# Variants of a minibinder against adenylate kinase

The target was adenylate kinase from unclassified Candidatus Gracilibacteria.

Target sequence: MKLAFVGIQGCGKGTQGRILAEKYGFKVLELGTEFRNIIKSGSELGEKIKELVNNGMQVTEDLGREVMEKILTENTDENIIYDGFIRNKWNLEVFNNFVEDYKVVLFEIDLNKAKNRLYSRMYDLETGETFPGDMQVNPKNGNKLVKRDDDKDLEAIKKRFSEYIEKTLPVVEAQQKQGIVYEINADQEIEKVTEELERKLGLK

Starting binder sequence: GEEEARERLVEAFTIAVMLILEDQGATARDVGPIVARFEREGLDAALELYIAAWGELVPEEVITRRARKAIEEMIEKIEAEQ

Modelled complex:
Amino acid sequence: MKLAFVGIQGCGKGTQGRILAEKYGFKVLELGTEFRNIIKSGSELGEKIKELVNNGMQVTEDLGREVMEKILTENTDENIIYDGFIRNKWNLEVFNNFVEDYKVVLFEIDLNKAKNRLYSRMYDLETGETFPGDMQVNPKNGNKLVKRDDDKDLEAIKKRFSEYIEKTLPVVEAQQKQGIVYEINADQEIEKVTEELERKLGLK
Amino acid sequence: GEEEARERLVEAFTIAVMLILEDQGATARDVGPIVARFEREGLDAALELYIAAWGELVPEEVITRRARKAIEEMIEKIEAEQ
């Protein structure tokens, strides 16, 4: 089963991806994480991206397509969750060239709740992982968790939310007409969200 | 260029609407149609839709003033950078 997770940041889709990985053996592929892995790899492609980022430049669409094609070519698991691969029109075009017969999982939550979850998150600055706002230590590696700068984090949250509304939702609305979108109420307890996922996806 | 400026104006409008509606329990899907109207038909058409859908919860004058201010400030910022 191939799943594409879509949802505003702070909706809890990462938590649900980990739960499904542990219960059903899904591989979780996060585009941001894989992008960072390519940068750290020392490959020619990673060095091109690193040079742009170090000069304060945005990654071009052509370079972004090349990166996404590499990731999708290298990750062909049958039981997989694609997190953050459907973000805009050109992302979906590339995704559809490499992935067939997938289901879209759309996580829905109110804007204020999503914002408050992100604002209160803790960060492992070495791994890029995020954690609930009361955690002090990454349980996987023992790294100290830190809270980011409040003003900088708020502006980044506003930008992420505006991009989701402007670029991501219109793409998902087109997919809704194809009957492959499964809407999940993310404004529930973690266990209730999992139960809804399992029921709608036929996992139980 | 001109495409980048348009995208920044859409972002400014989206953030303005989002900030007004978040206190009303809105989701991203509640904001989306208003932003789509702005992209296709401009500010006045988008404000008509916004007022029609949300005017009972947020005073029309507040909606209009804050959205116009956000757009005007972004225009001034873009012009100052040229």
């Amino acid at each position: 089963m191939k799943l594409a997770f879509v949802g505003i940041q702070g909706c809890g889709k990462g938590t649900q991806g980990r739960i499904l990985a542990e219960k059903y053996g899904f591989k979780v592929l996060e585009l941001g994480t894989e992008f960072r892995n390519i940068i750290k790899s020392g490959s020619e492609l990673g060095e091109k991206i690193k040079e742009l980022v170090n000069n304060g430049m945005q990654v071009t669409e052509d370079l972004g397509r090349e990166v996404m094609e590499k990731i999708l070519t290298e990750n062909t698991d049958e039981n997989i969750i694609y997190d953050g691969f459907i973000r805009n029109k050109w992302n979906l075009e590339v995704f559809n060239n490499f992935v067939e017969d997938y289901k879209v999982v759309l996580f829905e939550i109110d804007l204020n709740k999503a914002k408050n979850r992100l604002y209160s998150r803790m960060y492992d600055l070495e791994t890029g992982e995020t954690f609930p706002g009361d955690m002090q230590v990454n349980p996987k590696n023992g790294n100290k968790l830190v809270k980011r700068d409040d003003d900088k984090d708020l502006e980044a949250i506003k930008k992420r939310f505006s991009e989701y509304i402007e670029k991501t939702l219109p793409v998902v609305e087109a997919q809704q007409k194809q009957g492959i979108v499964y809407e999940i109420n993310a404004d529930q307890e973690i266990e209730k969200v999992t139960e809804e996922l399992e029921r709608k996806l036929g996992l139980k | 260029g001109e495409e980048e400026a348009r995208e920044r104006l859409v972002e400014a409008f989206t953030i303005a609407v989002m900030l007004i509606l978040e206190d009303q329990g809105a989701t991203a899907r509640d904001v989306g149609p208003i932003v789509a109207r702005f992209e296709r038909e401009g500010l006045d058409a988008a404000l008509e839709l916004y007022i029609a859908a949300w005017g009972e919860l947020v005073p029309e004058e507040v909606i209009t003033r804050r959205a116009r201010k956000a757009i005007e400030e972004m225009i001034e910022k873009i012009e100052a950078e040229q």

All structures and binding outcomes were computed, and none was tested by experiment.

## Helix 1 and the adjoining loop

The first mutant changed V to K at position 10, in binder helix 1, and G to D at position 25, in the following loop. Modeling suggested that it bound far more loosely than the starting sequence. V10 had rested against target E166, while G25 only grazed target D110. An aspartate might repel D110 or restrict the loop, but the mutant could not be placed reliably and neither edit was tested alone. The starting design remained the parent sequence.

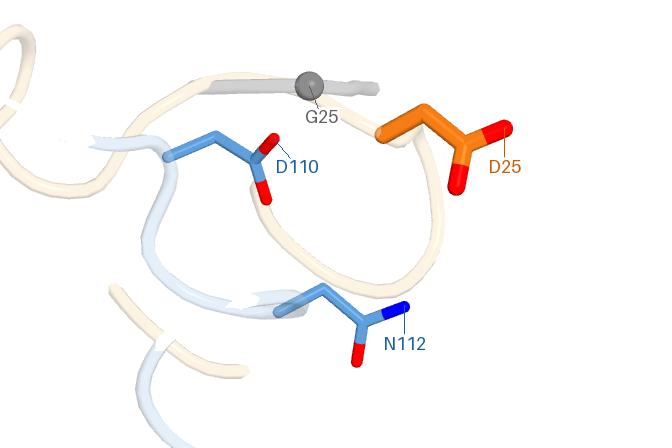
G to D at position 25, overlaid on the earlier pose near target D110 and N112, with the old residue in gray, the new one in orange and target residues in blue. Dashes in these pictures mark polar contacts in a single prediction; the discussion ignores those that don't recur across predictions.

For the mutant with E to R at position 22, A to G at position 26 and V to E at position 31, binding was expected to be far weaker than the parent's. In the parent, E22 of helix 1 formed a salt bridge with target K115, the loop backbone at A26 hydrogen-bonded to that of target L111, and V31 of helix 2 met target I165. No dependable complex emerged. Charge reversal, a looser loop or a carboxylate against a hydrophobic surface could each have been responsible.

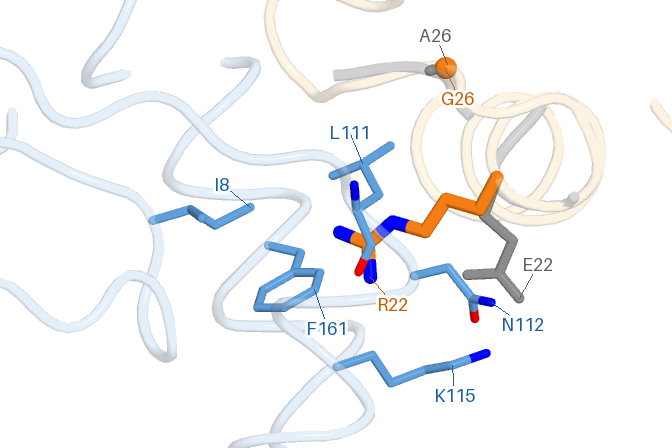
E to R at position 22 and A to G at position 26, overlaid on the earlier pose near target L111, N112 and K115.

On its own, E to Q at position 22 appeared to help predicted binding. The salt bridge to target K115 gave way to packing against target L111 and N112, with a backbone hydrogen bond to N112. The neutral amide's new contacts apparently outweighed the lost charge pair. This mutant became the parent sequence.

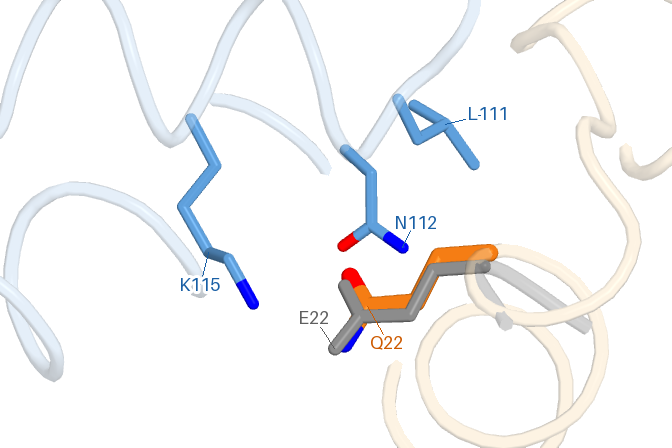
E to Q at position 22, with target L111, N112 and K115.

## Around the start of helix 2

The next mutant combined D to Y at position 23, in helix 1, with R to M at position 29 and G to S at position 32, in helix 2. The model pointed to much looser binding than the parent's and gave no trustworthy placement. D23 and G32 had only brushed target N112 and I165, respectively, whereas R29 lay against target E108 and L169 and formed salt bridges with target E108 and E183. Methionine cannot pair with those acids, a plausible cost, although the other edits may also have contributed.

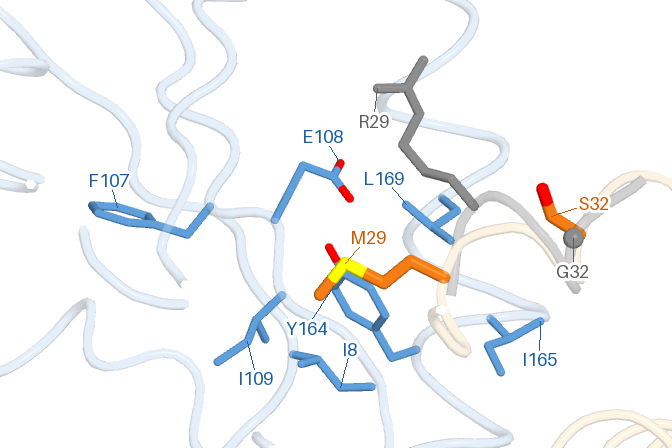
R to M at position 29 and G to S at position 32, overlaid on the earlier pose near target E108, I165 and L169.

With D to Q at position 23 and T to Y at position 27, expected binding fell far below the parent's. The binder's loop residue T27 had sat against target I109, and D23 had little contact to lose. A tyrosine ring may have been too large for the threonine's place, but the binding mode was unresolved and the effects of the edits could not be separated.

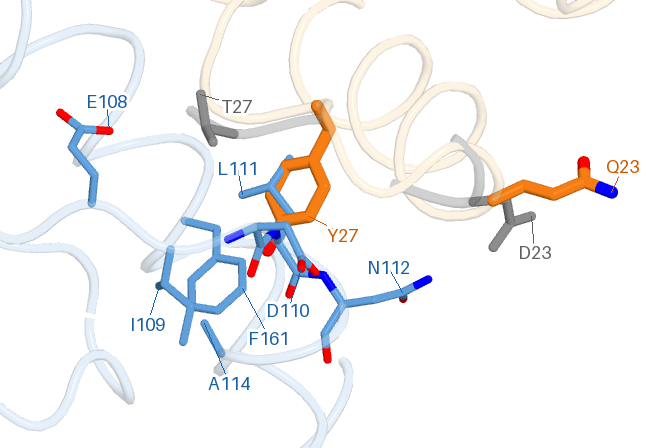
T to Y at position 27 and D to Q at position 23, overlaid on the earlier pose near target I109, D110 and N112.

A to T at position 28, in helix 2, appeared to hurt predicted binding severely. The alanine methyl had nestled against target Y164 and I165, and with threonine no convincing complex formed. This hydrophobic site probably had little tolerance for a branched side chain bearing a hydroxyl. The parent kept A28.

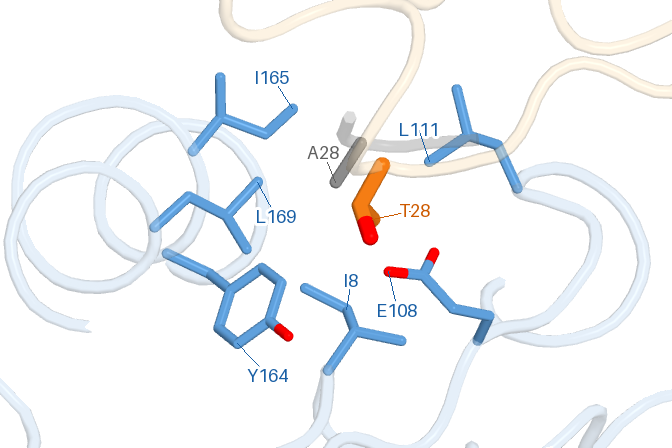
A to T at position 28, with target L111, Y164, I165 and L169.

The modeled complex suggested that G to Q at position 32 tightened binding relative to the parent. Glycine had scarcely reached target I165, whereas glutamine lay against target I165, L169 and P170. Its methylene groups likely covered nonpolar surface that glycine left open, and glutamine also suits a helix better. Q32 joined Q22 in the parent sequence.

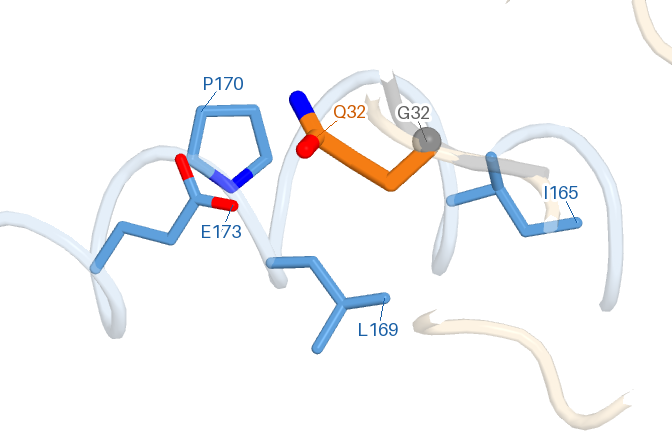
G to Q at position 32, with target I165, L169, P170 and E173.

## The contact faces of helices 1 and 2

For the mutant with E to T at position 11 and Q to E at position 22, both in helix 1, binding was expected to be stronger than the parent's. Position 11 traded a salt bridge with target K159 for a hydrogen bond to target E166. E22 regained the salt bridge to target K115 and still touched target L111, but lost the hydrogen bond to N112. Because glutamine had earlier outperformed glutamate at position 22, T11 was the likelier source of the gain, though it was not isolated. Both edits were carried forward.

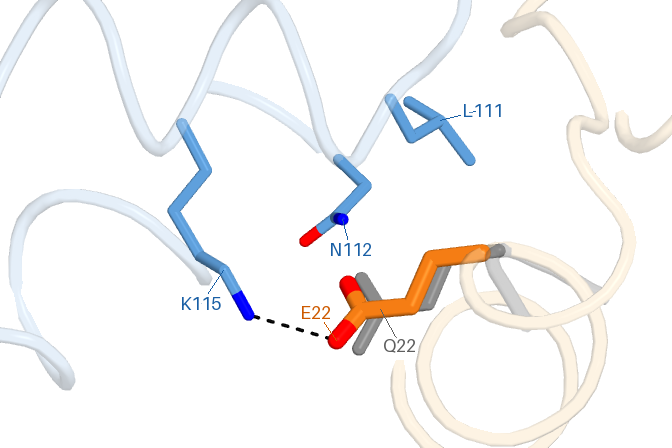
Q to E at position 22, with target L111, N112 and K115.

Together, Q to G at position 32, A to G at position 67 and K to Q at position 69 seemed to hurt predicted binding. Binder position 32 gave up its packing against target L169 for a marginal contact with I165, consistent with the earlier preference for glutamine. Positions 67 and 69, in binder helix 4, had no persistent target contact before or after, so any effect of theirs was presumably indirect. The parent was retained.

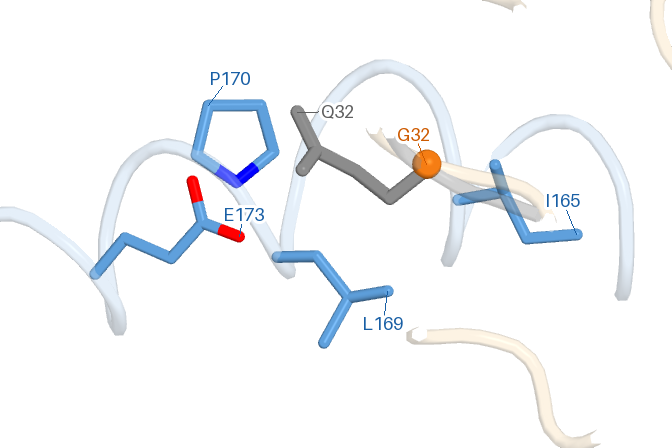
Q to G at position 32, with target I165, L169, P170 and E173.

Modeling indicated that T to K at position 11 greatly loosened binding relative to the parent. The hydrogen bond to target E166 was replaced by one to target S162, and binder I15 lost its packing against target K158. A long, positive side chain near target K158 and K159 may have unsettled this stretch of helix 1. T11 stayed.

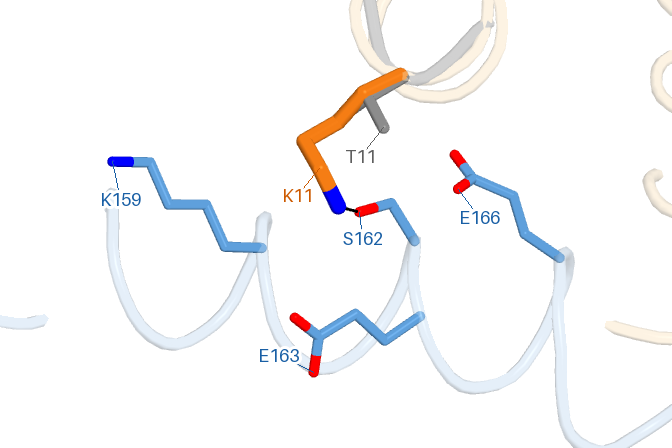
T to K at position 11, with target K159, S162, E163 and E166.

For the mutant with L to E at position 19, Q to G at position 32 and A to G at position 67, expected binding exceeded the parent's. In helix 1, E19 preserved leucine's packing against target K158 and added a salt bridge to it. G32 again lost the contact with target L169, and G67 made no lasting contact. Both glycine edits had also appeared in the unfavorable mutant containing Q69, so the comparison pointed to E19, which could engage both the lysine's aliphatic stem and its charge. All three edits entered the parent sequence.

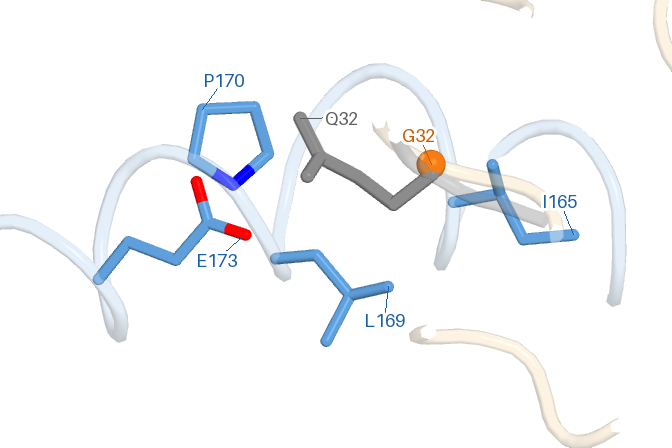
Q to G at position 32 in this mutant, with target I165, L169, P170 and E173.

V to P at position 35, in helix 2, seemed roughly neutral for predicted binding. Proline only skimmed target I165, where valine had packed, and binder R29 lost its packing against target E108 and L169. The contacts did not explain why these losses were tolerated. The parent kept V35.

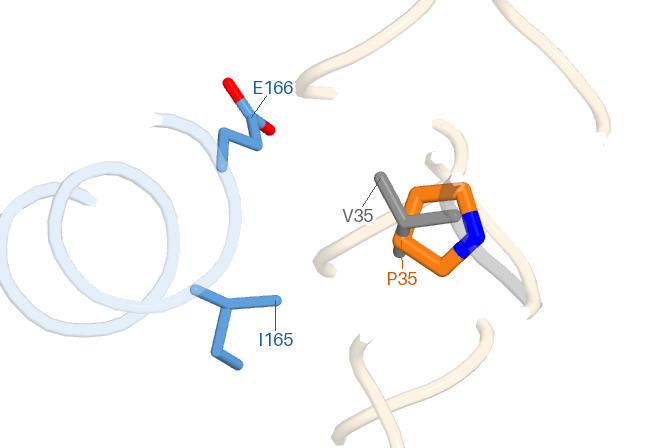
V to P at position 35, with target I165 and E166.

## The loop and its flanking turns

The model suggested that E to Y at position 19, D to P at position 23 and A to Y at position 28 together made binding far looser than the parent's. No reliable arrangement was found. Y19 could not keep the salt bridge to target K158, proline could have distorted helix 1, and Y28 put a large ring beside target Y164 and I165, where even threonine had been unfavorable. Any of these might have sufficed.

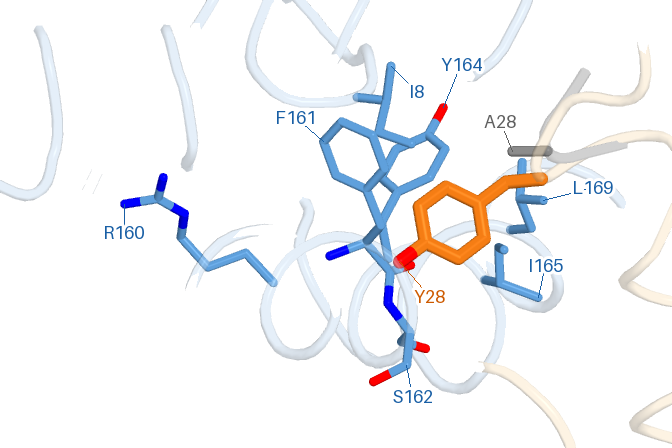
A to Y at position 28, overlaid on the earlier pose near target F161, Y164 and I165.

For A to I at position 26, binding was expected to be far weaker than the parent's. This loop residue had held target L111 through a hydrogen bond between backbones, and the mutant had no well-defined position on the target. A bulky, β-branched side chain may have disfavored the loop shape that the bond required.

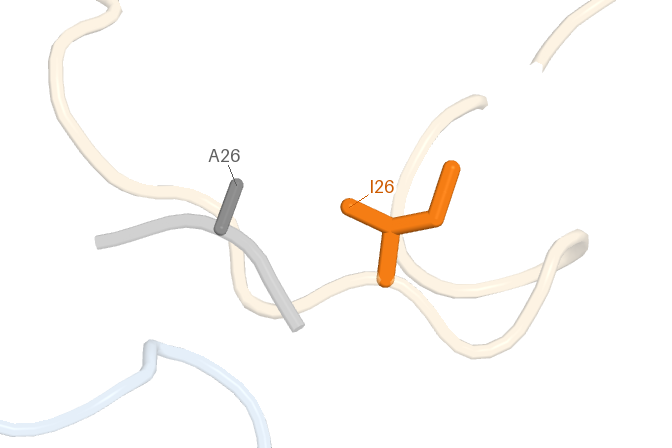
A to I at position 26, overlaid on the earlier pose, with no target residue near enough to draw.

A to P at position 26 also appeared to hurt predicted binding badly, leaving the complex unresolved. Proline constrains the backbone and lacks an amide hydrogen, either of which could have disrupted the pairing with target L111. Along with the isoleucine result, this suggested that loop geometry mattered here. A26 was retained.

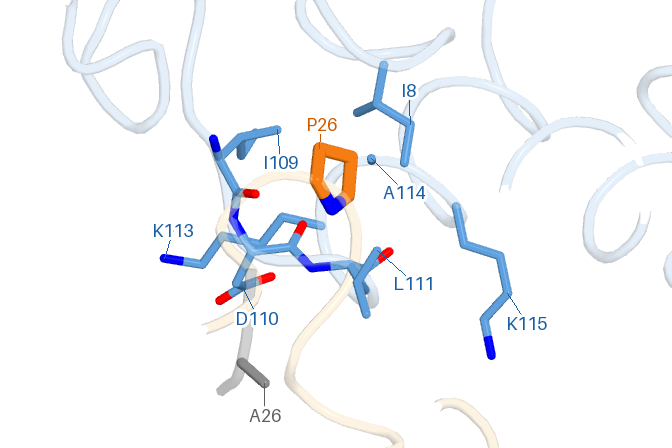
A to P at position 26, overlaid on the earlier pose near target I109, D110 and L111.

Modeling suggested that M to R at position 18 with E to G at position 22 loosened binding greatly relative to the parent. M18, in helix 1, had been seated among target L111, K158, F161 and I165, while E22 touched target N112 and paired with K115. Arginine would bring charge into a largely hydrophobic patch, and glycine would remove the salt bridge and could weaken the helix. The mutant could not be placed with confidence, and neither edit could be singled out. The parent was unchanged.

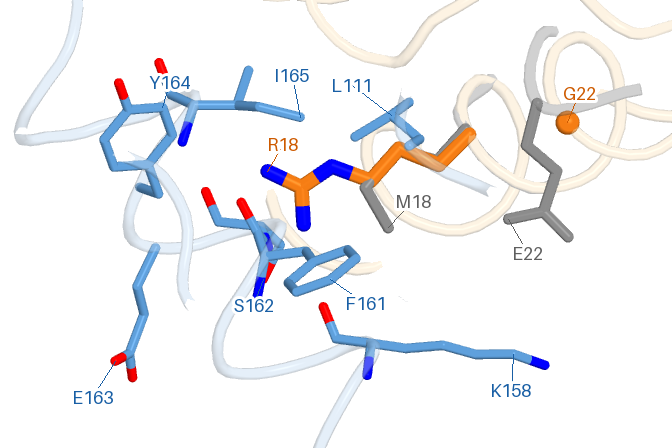
M to R at position 18 and E to G at position 22, overlaid on the earlier pose near target L111, K158, F161 and I165.

## The whole interface

The best design differed from the start by E to T at position 11, L to E at position 19 and A to G at position 67. Its interface was modeled with confidence, and its predicted binding was far better than the start's.

Best binder sequence: GEEEARERLVTAFTIAVMEILEDQGATARDVGPIVARFEREGLDAALELYIAAWGELVPEEVITRRGRKAIEEMIEKIEAEQ

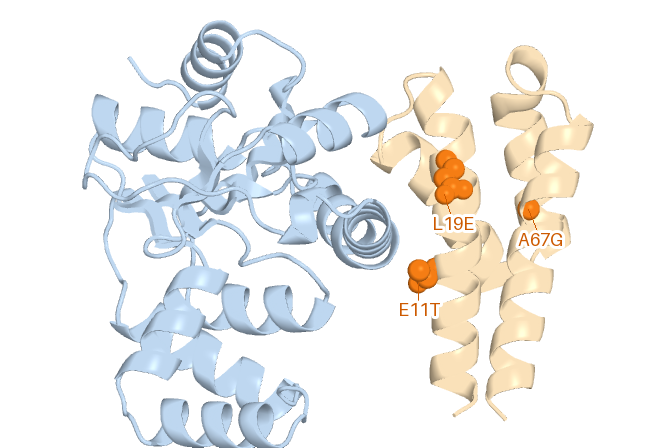
The final complex, with the target in pale blue, the binder in pale orange and side chains that differ from the start as orange spheres.

The predictions favored a nonpolar center, with binder M18, A28, V31 and V35 gathered around target I165 and, between them, reaching L111, F161 and Y164. Complementary charges surrounded it: binder E19 faced target K158, E22 faced K115, and R29 faced E108 and E183. Along helix 1, the short hydroxyl side chains of T11 and T14 hydrogen-bonded to target E166, while V10 and I15 leaned on target E166 and K158, respectively. In the loop, A26 paired with the backbone of target L111 and T27 rested on target I109. Several of these roles were inferred only from contacts or combined edits. Glutamine was favored as a single edit at both binder positions 22 and 32, although neither remained in the best design.

The predictions most clearly disfavored lysine at binder position 11, isoleucine or proline at position 26, and growth even to threonine at position 28. With less certainty, they argued against charge at positions 10, 18, 25 or 31, arginine or glycine at position 22, a bulky ring at position 27, and loss of the arginine at position 29.